# Design review: an antibody Fv against acylphosphatase

An arginine in a loop just past a helix marks this site on the acylphosphatase of Anaerosacchariphilus polymeriproducens. The structures and binding changes described here were predicted by computation, not observed.

Target sequence: MFWGKFKDFLLIGKSETINLPIFSETKIIRKSISFEGQVQNVGFRMETKLLAEKLGLTGKAINLYDGTVFVELQGTQEKIDFLITCLYQVRRIEITNYTINDLPLVEDEVSFIIR

Starting Fv: VH: QVQLVQSGAEVKKPGSSVKVSCKASGGSIYHIAVGWVRQAPGQGLEWVGSVVPALSSINYARKFQGRVTITADKSSNIAYMELTSLRFEDTAVYYCARSWILFDPSGNILGLYDIDVWGQGTTVTVSS VL: QSALTQPPSASGSPGQSVTISCTGTYNDIGKYDLVSWYQQHAGKVPKLMIFEVSERPSGVPDRFSGSKSGNTASLTVSGLQAEDEADYYCSSLDVSLSEIVFGGGTKLTVL

Structure prediction before any mutation:
Amino acid sequence: MFWGKFKDFLLIGKSETINLPIFSETKIIRKSISFEGQVQNVGFRMETKLLAEKLGLTGKAINLYDGTVFVELQGTQEKIDFLITCLYQVRRIEITNYTINDLPLVEDEVSFIIR
Amino acid sequence: QVQLVQSGAEVKKPGSSVKVSCKASGGSIYHIAVGWVRQAPGQGLEWVGSVVPALSSINYARKFQGRVTITADKSSNIAYMELTSLRFEDTAVYYCARSWILFDPSGNILGLYDIDVWGQGTTVTVSS
Amino acid sequence: QSALTQPPSASGSPGQSVTISCTGTYNDIGKYDLVSWYQQHAGKVPKLMIFEVSERPSGVPDRFSGSKSGNTASLTVSGLQAEDEADYYCSSLDVSLSEIVFGGGTKLTVL
Repeated sequence: MFWGKFKDFLLIGKSETINLPIFSETKIIRKSISFEGQVQNVGFRMETKLLAEKLGLTGKAINLYDGTVFVELQGTQEKIDFLITCLYQVRRIEITNYTINDLPLVEDEVSFIIR
Repeated sequence: QVQLVQSGAEVKKPGSSVKVSCKASGGSIYHIAVGWVRQAPGQGLEWVGSVVPALSSINYARKFQGRVTITADKSSNIAYMELTSLRFEDTAVYYCARSWILFDPSGNILGLYDIDVWGQGTTVTVSS
Repeated sequence: QSALTQPPSASGSPGQSVTISCTGTYNDIGKYDLVSWYQQHAGKVPKLMIFEVSERPSGVPDRFSGSKSGNTASLTVSGLQAEDEADYYCSSLDVSLSEIVFGGGTKLTVL
């Protein structure tokens, strides 16, 4: 896989040797994010799961009836922003808008799941 | 698809500054890479610099280092390029553009490449 | 002084093929497949025609093709048409500088 190109970004989550950028934040937050655009049936939830696992983020991703993808993420703001930025680099995914809201933390959440 | 609309033409004197705006619609500017490219009359394309706001990543071409500031405002969905200490040779059309982020195998930003969406351009004329 | 070298002009008759070269170094063209080509009609904004050496964006005709060998990339326009008359710029990332670099441009004339 050629990691210098992110048009097949699904592949970055598959690399066992990826070293992430240096992140300095330690405060854990939880966010909900509703993604709009060409976000269903393009691998969005699987990409999000793979990225979340590499970043140590927990939460979930759900396709909604209205064509949006609803995501909850728990971790640092820097990692959440990095995940969203990476999803913008997947050429088959087209995010036209998203809405982000604060959520209470979920204790003892250990994974990211697709529902 | 994101669309980029720029502020209007500017006429400036040598030694002054200009700040060009670039408003995005159809997508968030915060999570994409915004590049700035200029073209002097009758000349070719020249990269000025870029920003990836969500990653706090800003790169300037060495030629402009010290005179250029590139920023983005998440709430307004606007990117800005400010060029100071203007000279006659800074007369050009300035484009904002969406670029793609190149990550190395470790996930670090290696740089930006290809420009697939262009603003309409902002003509900056430096004259006395 | 442009970082990438292009011929200043090229020409062809309708229906012919024209190839425009773009020569750089290992750090901008040779190392990765990142070369892009832009078309610019007089007075218009540039348009991406080829990215990643040989990929076409949606809506670009397949008569535009790209290739690379060593430190030289090429844009080929086959089945030349009058509307292909424009300036063409190559571009890439110089990975040692983290800078986008452009060629000086090639004016393509359709005879």

HC and LC denote the binder's heavy and light chains, numbered sequentially along each rather than by an antibody scheme. The arginine, target R91, initially formed a salt bridge with HC D114 and lay against HC W100 and LC F51. Each step was compared with the parent, the best design up to that point.

## Step 1: HC position 30

Should Y be changed to D at HC position 30, the prediction ran, recognition of the target would deteriorate. This CDR-H1 tyrosine had only grazed target D81 and Y98. The variant had no reliable pose, though a carboxylate near target D81 may have been repelled. The parent stayed.

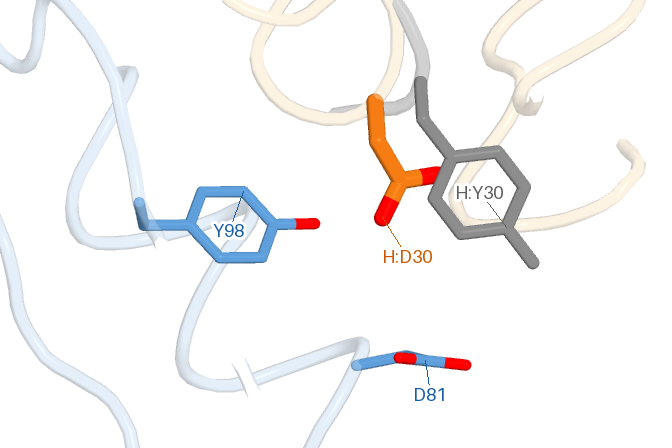
HC Y to D at position 30, overlaid on the parent's pose near target D81 and Y98, with the old side chain gray, the new one orange and target residues blue. Dashes in these pictures mark polar contacts in a single prediction; the text follows the consensus of the predictions, so the two can differ.

## Step 2: HC positions 30 and 114

With Y to E at HC position 30 and D to E at HC position 114, the target was predicted to be held far more weakly. No dependable pose emerged, and both edits were dropped. Acid near target D81 was again a suspect, but the longer HC E114 might also have misaligned the salt bridge to target R91.

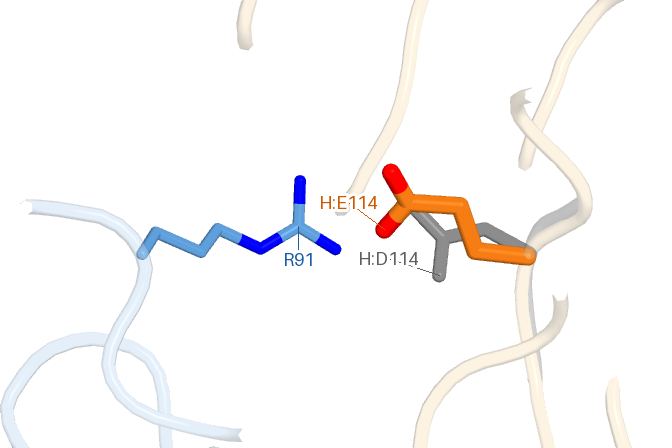
HC D to E at position 114, overlaid on the parent's pose beside target R91.

## Step 3: HC positions 55 and 103

The binder was modified through L to T at HC position 55 and F to Y at HC position 103, and its predicted affinity fell sharply. HC L55 in CDR-H2 had rested on target F82 and T85, and HC F103 in CDR-H3 on target F6 and F82. Both edits brought hydroxyls to largely nonpolar contacts, a plausible cost, but the variant could not be placed confidently. Neither was kept.

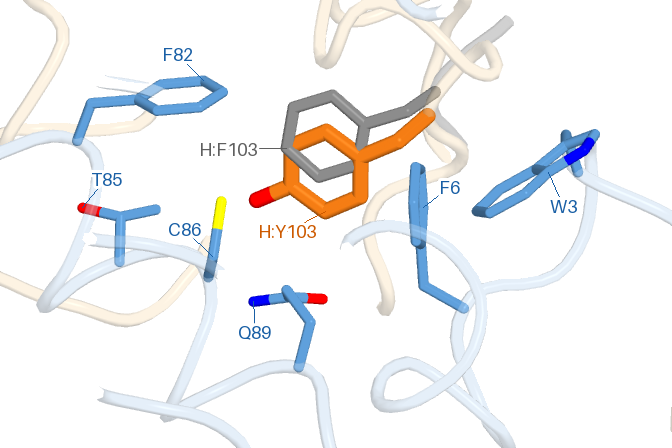
HC F to Y at position 103, overlaid on the parent's pose near target F6, F82 and C86.

## Step 4: HC positions 107 and 108

Applied to the parent, G to S at HC position 107 and N to D at HC position 108 favored predicted binding. HC S107 gave up the glycine's backbone hydrogen bond to target N19, and HC D108 only brushed target P21. As the binder shifted, the HC H31 backbone gained a hydrogen bond to target Q89, but contacts with target T96, Y88 and F6 were lost elsewhere. These contacts did not explain the gain. Both edits were carried forward.

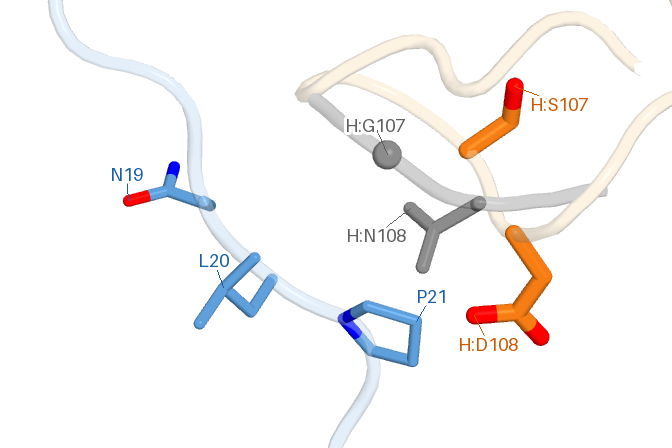
HC G to S at position 107 and N to D at position 108, near target N19, L20 and P21.

## Step 5: HC position 31

According to the prediction, H to Y at HC position 31 made the binder better at holding the target. The histidine had hydrogen-bonded to target T85 and Y98 and, through its backbone, Q89. Tyrosine traded these for a bond to target D81, against which it also packed, while still covering target I84, T85, Y88 and Y98. Its longer ring probably suited a hydrophobic patch with an acid at the rim.

In the adjusted pose, HC S28 and I32 met target Y88, and HC F103 met target L10. This became the parent.

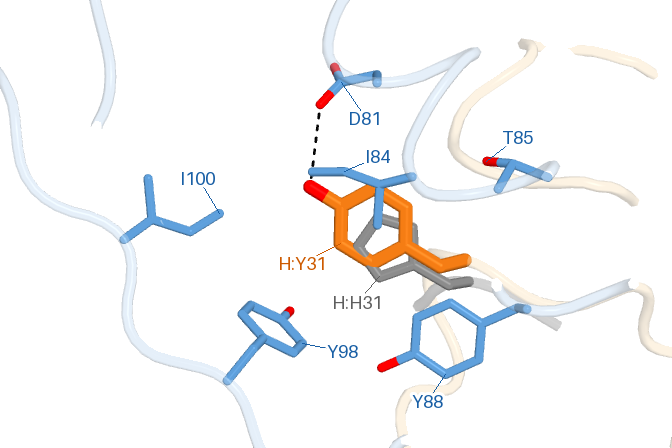
HC H to Y at position 31, among target D81, I84, T85, Y88, Y98 and I100.

## Step 6: HC positions 100 and 103

When introduced together, W to Y at HC position 100 and F to I at HC position 103 impaired predicted binding. HC Y100 preserved the contacts with target Q89 and R91, but HC I103 left target F9, L10 and C86 for F82. HC S28 moved from target Y88 to Y98, and HC R98 lost its hydrogen bond to the target Y88 backbone. Reduced reach at HC position 103 was a possible but unisolated cause. The parent stood.

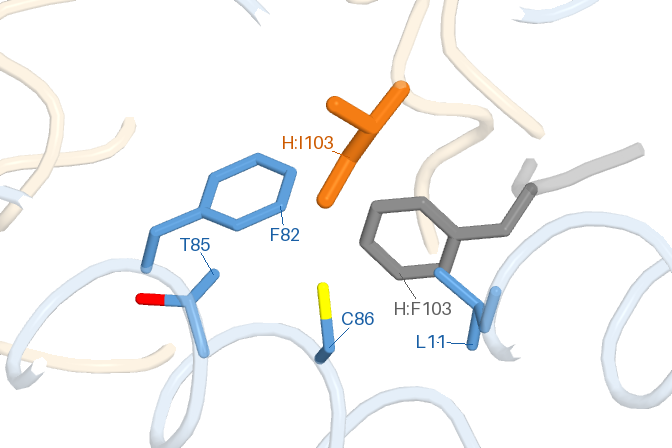
HC F to I at position 103 near target L11, F82, T85 and C86, with the parent overlaid on the new pose.

## Step 7: HC positions 98 and 103

Should R to G at HC position 98 and F to L at HC position 103 be made, recognition was expected to deteriorate severely. Glycine removed the side chain that had bonded to the target Y88 backbone, and leucine removed the ring beside target F9, L10 and C86. No trustworthy pose was found, and the pair was discarded.

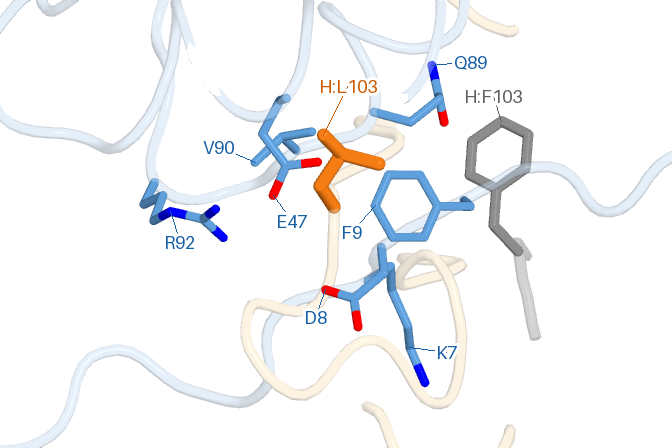
HC F to L at position 103, overlaid on the parent's pose near target F9, Q89 and V90.

## Step 8: HC positions 31 and 113

With Y to I at HC position 31 and Y to K at HC position 113, the modelled hold on the target was much weaker. Isoleucine could not reproduce the hydrogen bond to target D81, while lysine put a positive charge where tyrosine had bonded to target R91. Either could have hurt, and the pose was uncertain. Both tyrosines stayed.

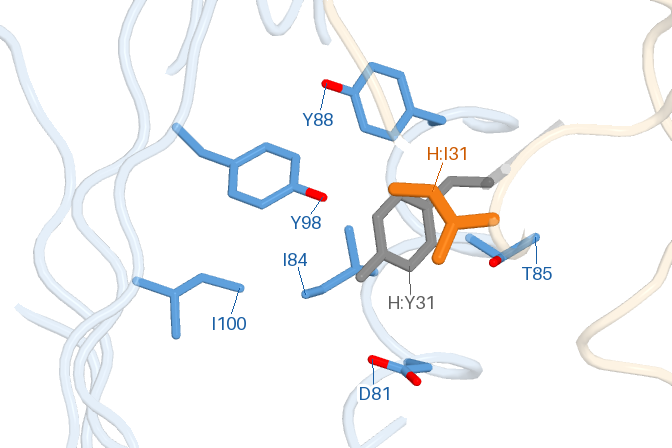
HC Y to I at position 31, near target D81, I84, Y88 and Y98.

## Step 9: HC positions 28 and 103

Through S to Y at HC position 28 and F to S at HC position 103, the binder's computed affinity dropped steeply. A bulky ring may have crowded target Y88, where the small serine had fitted, and HC S103 offered little to target F9 and L10. Without a credible pose, the causes remained open. Neither edit survived.

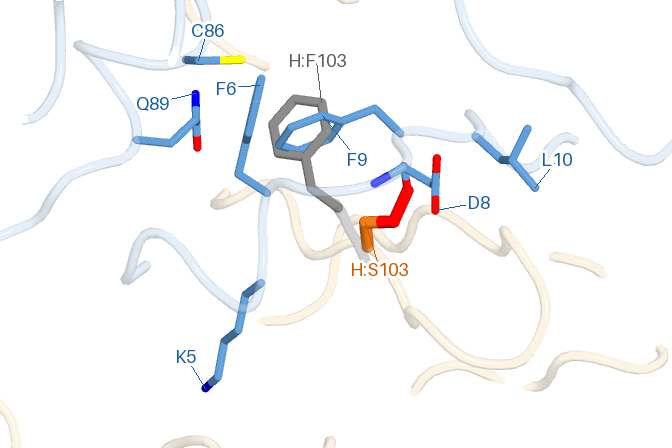
HC F to S at position 103, near target F6, F9, L10 and C86.

## Step 10: HC position 103

Applied alone, F to L at HC position 103 strongly disfavored predicted binding. The variant had no convincing pose, so this edit could have sufficed for the loss in step 7. Hydrophobicity was apparently not enough: target F9, L10 and C86 seemed to favor a broad, flat phenyl ring. HC F103 was retained.

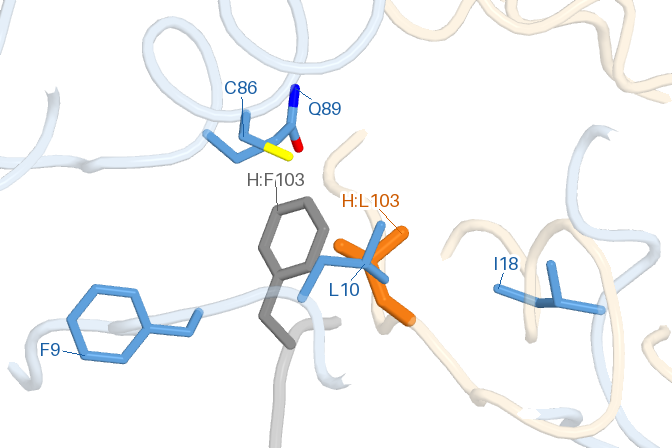
HC F to L at position 103, overlaid on the parent's pose among target F9, L10, I18, C86 and Q89.

## Step 11: HC positions 108 and 113

According to the model, D to E at HC position 108 and Y to E at HC position 113 made the binder far worse at holding the target. HC position 108 went from marginal contacts to none that persisted. HC E113 lost the bond to target R91 despite its complementary charge and merely skimmed target G4 and K5, while HC F103 slid from target L10 to F6. Tyrosine's shape may have mattered more than charge, though the edits were not separated. Both were dropped.

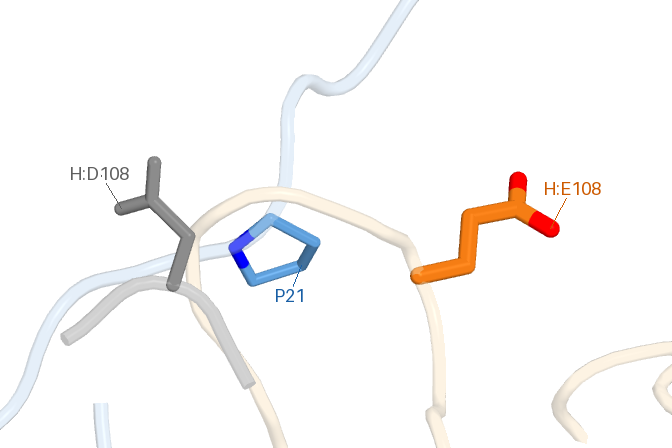
HC D to E at position 108 near target P21, with the parent overlaid on the new pose.

## Step 12: HC position 101

When introduced into CDR-H3, I to T at HC position 101 badly impaired computed binding. The backbone hydrogen bond to target Q89 survived, but packing against that residue did not. The binder moved, also separating HC R98 from target Y88 and HC F103 from target L10. Isoleucine's nonpolar bulk probably helped seat the loop, and it stayed.

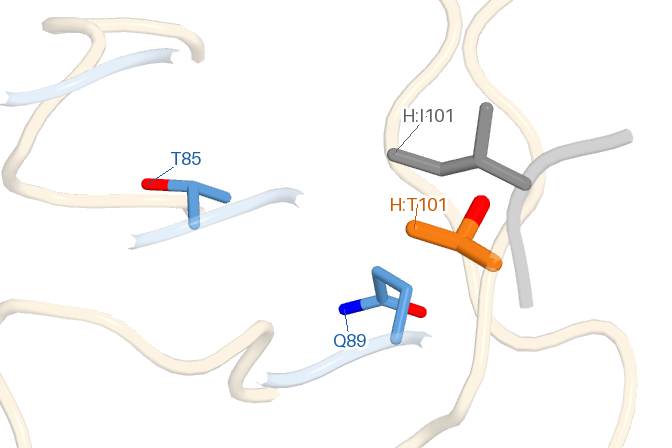
HC I to T at position 101, beside target T85 and Q89.

## Step 13: HC position 55

Should L become F at HC position 55, recognition was predicted to worsen greatly. The ring still met target F82 and T85, but the pose changed. HC S28 gained packing on target Y98 and HC Y30 a hydrogen bond to target D81, while the same HC R98 and F103 contacts as in step 12 broke. The larger side chain may have levered CDR-H3 out of place. Leucine was kept.

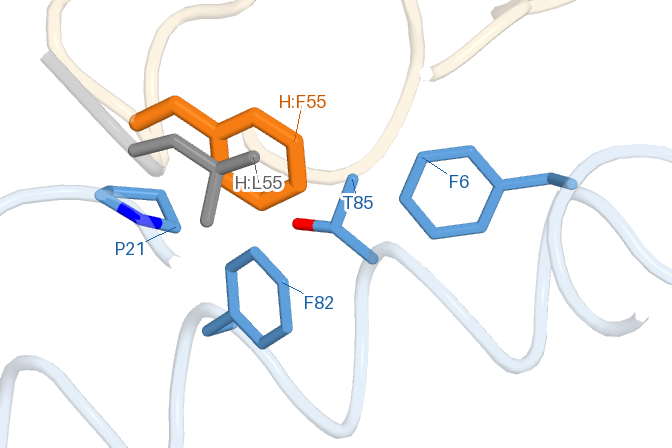
HC L to F at position 55, near target F6, P21, F82 and T85.

## Step 14: HC position 102 and LC position 52

With L to D at HC position 102 and E to Y at LC position 52, the target was expected to be held far less tightly. HC L102 had lain against target K7, yet aspartate found no lasting partner, let alone a salt bridge. LC Y52 in CDR-L2 exchanged faint contacts with target K7 and R91 for one with K5, and HC F103 again left target L10. Lost nonpolar packing or lost LC charge could have been responsible. The parent remained.

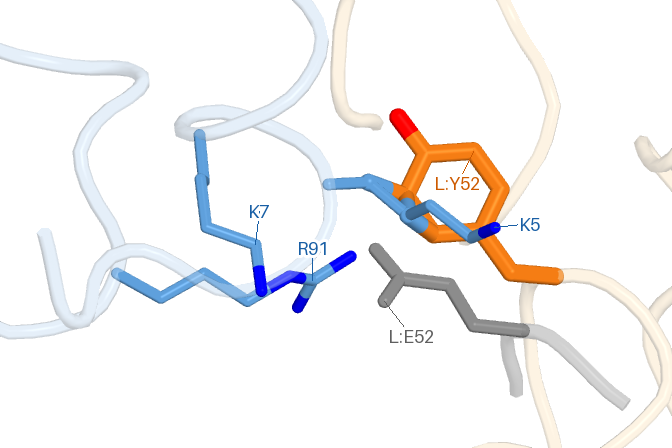
LC E to Y at position 52, near target K5, K7 and R91.

## Step 15: HC position 107

The binder was modified through S to G at HC position 107, and its predicted affinity rose. Serine had scarcely reached target L11, whereas glycine restored the backbone hydrogen bond to target N19. In the new pose, HC P105 also bonded to target N19 and HC G27 to target T96, both backbone to backbone. Glycine's flexibility probably allowed this pairing. The reversal was kept, and it suggested that serine had not driven the gain in step 4, although the background had since changed.

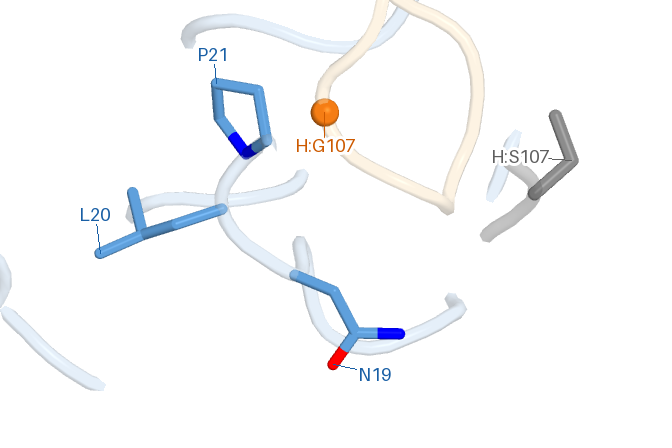
HC S to G at position 107 near target N19, L20 and P21, with the parent overlaid on the new pose.

## Step 16: HC positions 26 and 104

Applied to the parent, G to E at HC position 26 and D to A at HC position 104 favored modelled binding. Neither made much contact: HC E26 grazed target T96, and HC A104 grazed target I18 where aspartate had had no steady partner. Nearby, however, HC L102 and Y113 settled on target L11, and HC P105 on target I12. Removing a charge may have eased this hydrophobic packing, but neither edit was tested alone. Both were kept.

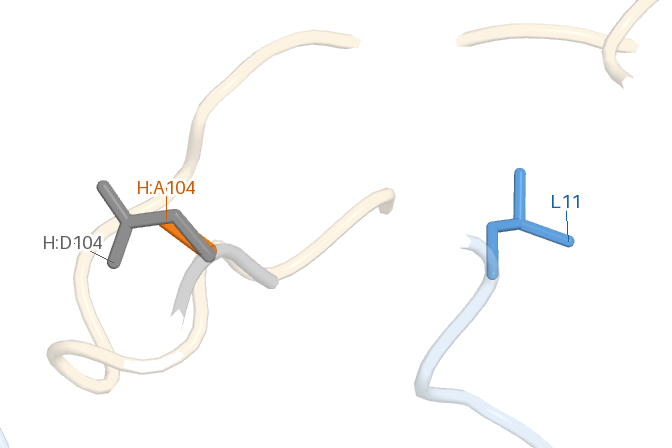
HC D to A at position 104, near target L11.

## What the predictions favored

The best design came from step 16, with a confidently modelled interface and predicted binding far better than the start's. It carried four HC edits: G to E at position 26, H to Y at 31, D to A at 104 and N to D at 108.

Final Fv: VH: QVQLVQSGAEVKKPGSSVKVSCKASEGSIYYIAVGWVRQAPGQGLEWVGSVVPALSSINYARKFQGRVTITADKSSNIAYMELTSLRFEDTAVYYCARSWILFAPSGDILGLYDIDVWGQGTTVTVSS VL: QSALTQPPSASGSPGQSVTISCTGTYNDIGKYDLVSWYQQHAGKVPKLMIFEVSERPSGVPDRFSGSKSGNTASLTVSGLQAEDEADYYCSSLDVSLSEIVFGGGTKLTVL

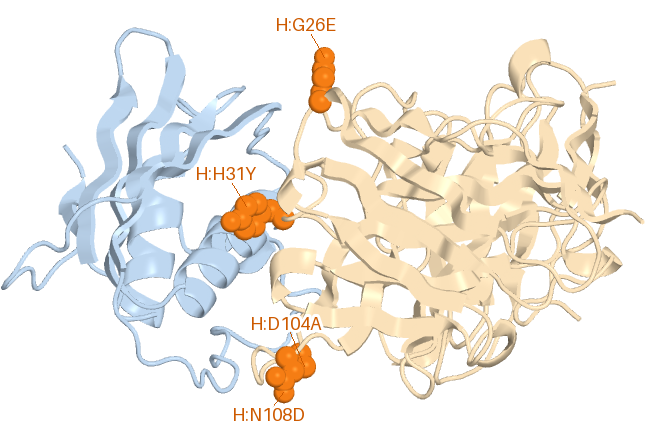
The final complex, with the target pale blue, the binder pale orange and side chains differing from the start as orange spheres.

Along the target helix, the predictions favored tyrosine at HC position 31, spanning target I84 and Y88 and bonding to D81. They also favored a mid-sized leucine at HC position 55 against target F82 and T85, and isoleucine at HC position 101 against target Q89. HC R98 supplied a hydrogen bond to the target Y88 backbone.

Target F9 and F82 were best served by phenylalanine at HC position 103, every replacement of which appeared in a poorer design. Target L11 and I12 took nonpolar packing from HC L102, P105 and Y113, and target N19 suited a glycine backbone at HC position 107. Target R91 remained enclosed by HC W100, Y113 and D114 and LC F51.

The predictions argued against shrinking HC F103, making HC I101 polar or enlarging HC L55, and against acid at HC position 30. Less certainly, since those edits came in pairs, they discouraged charges at HC positions 102 and 113, even where an opposite charge lay close by on the target.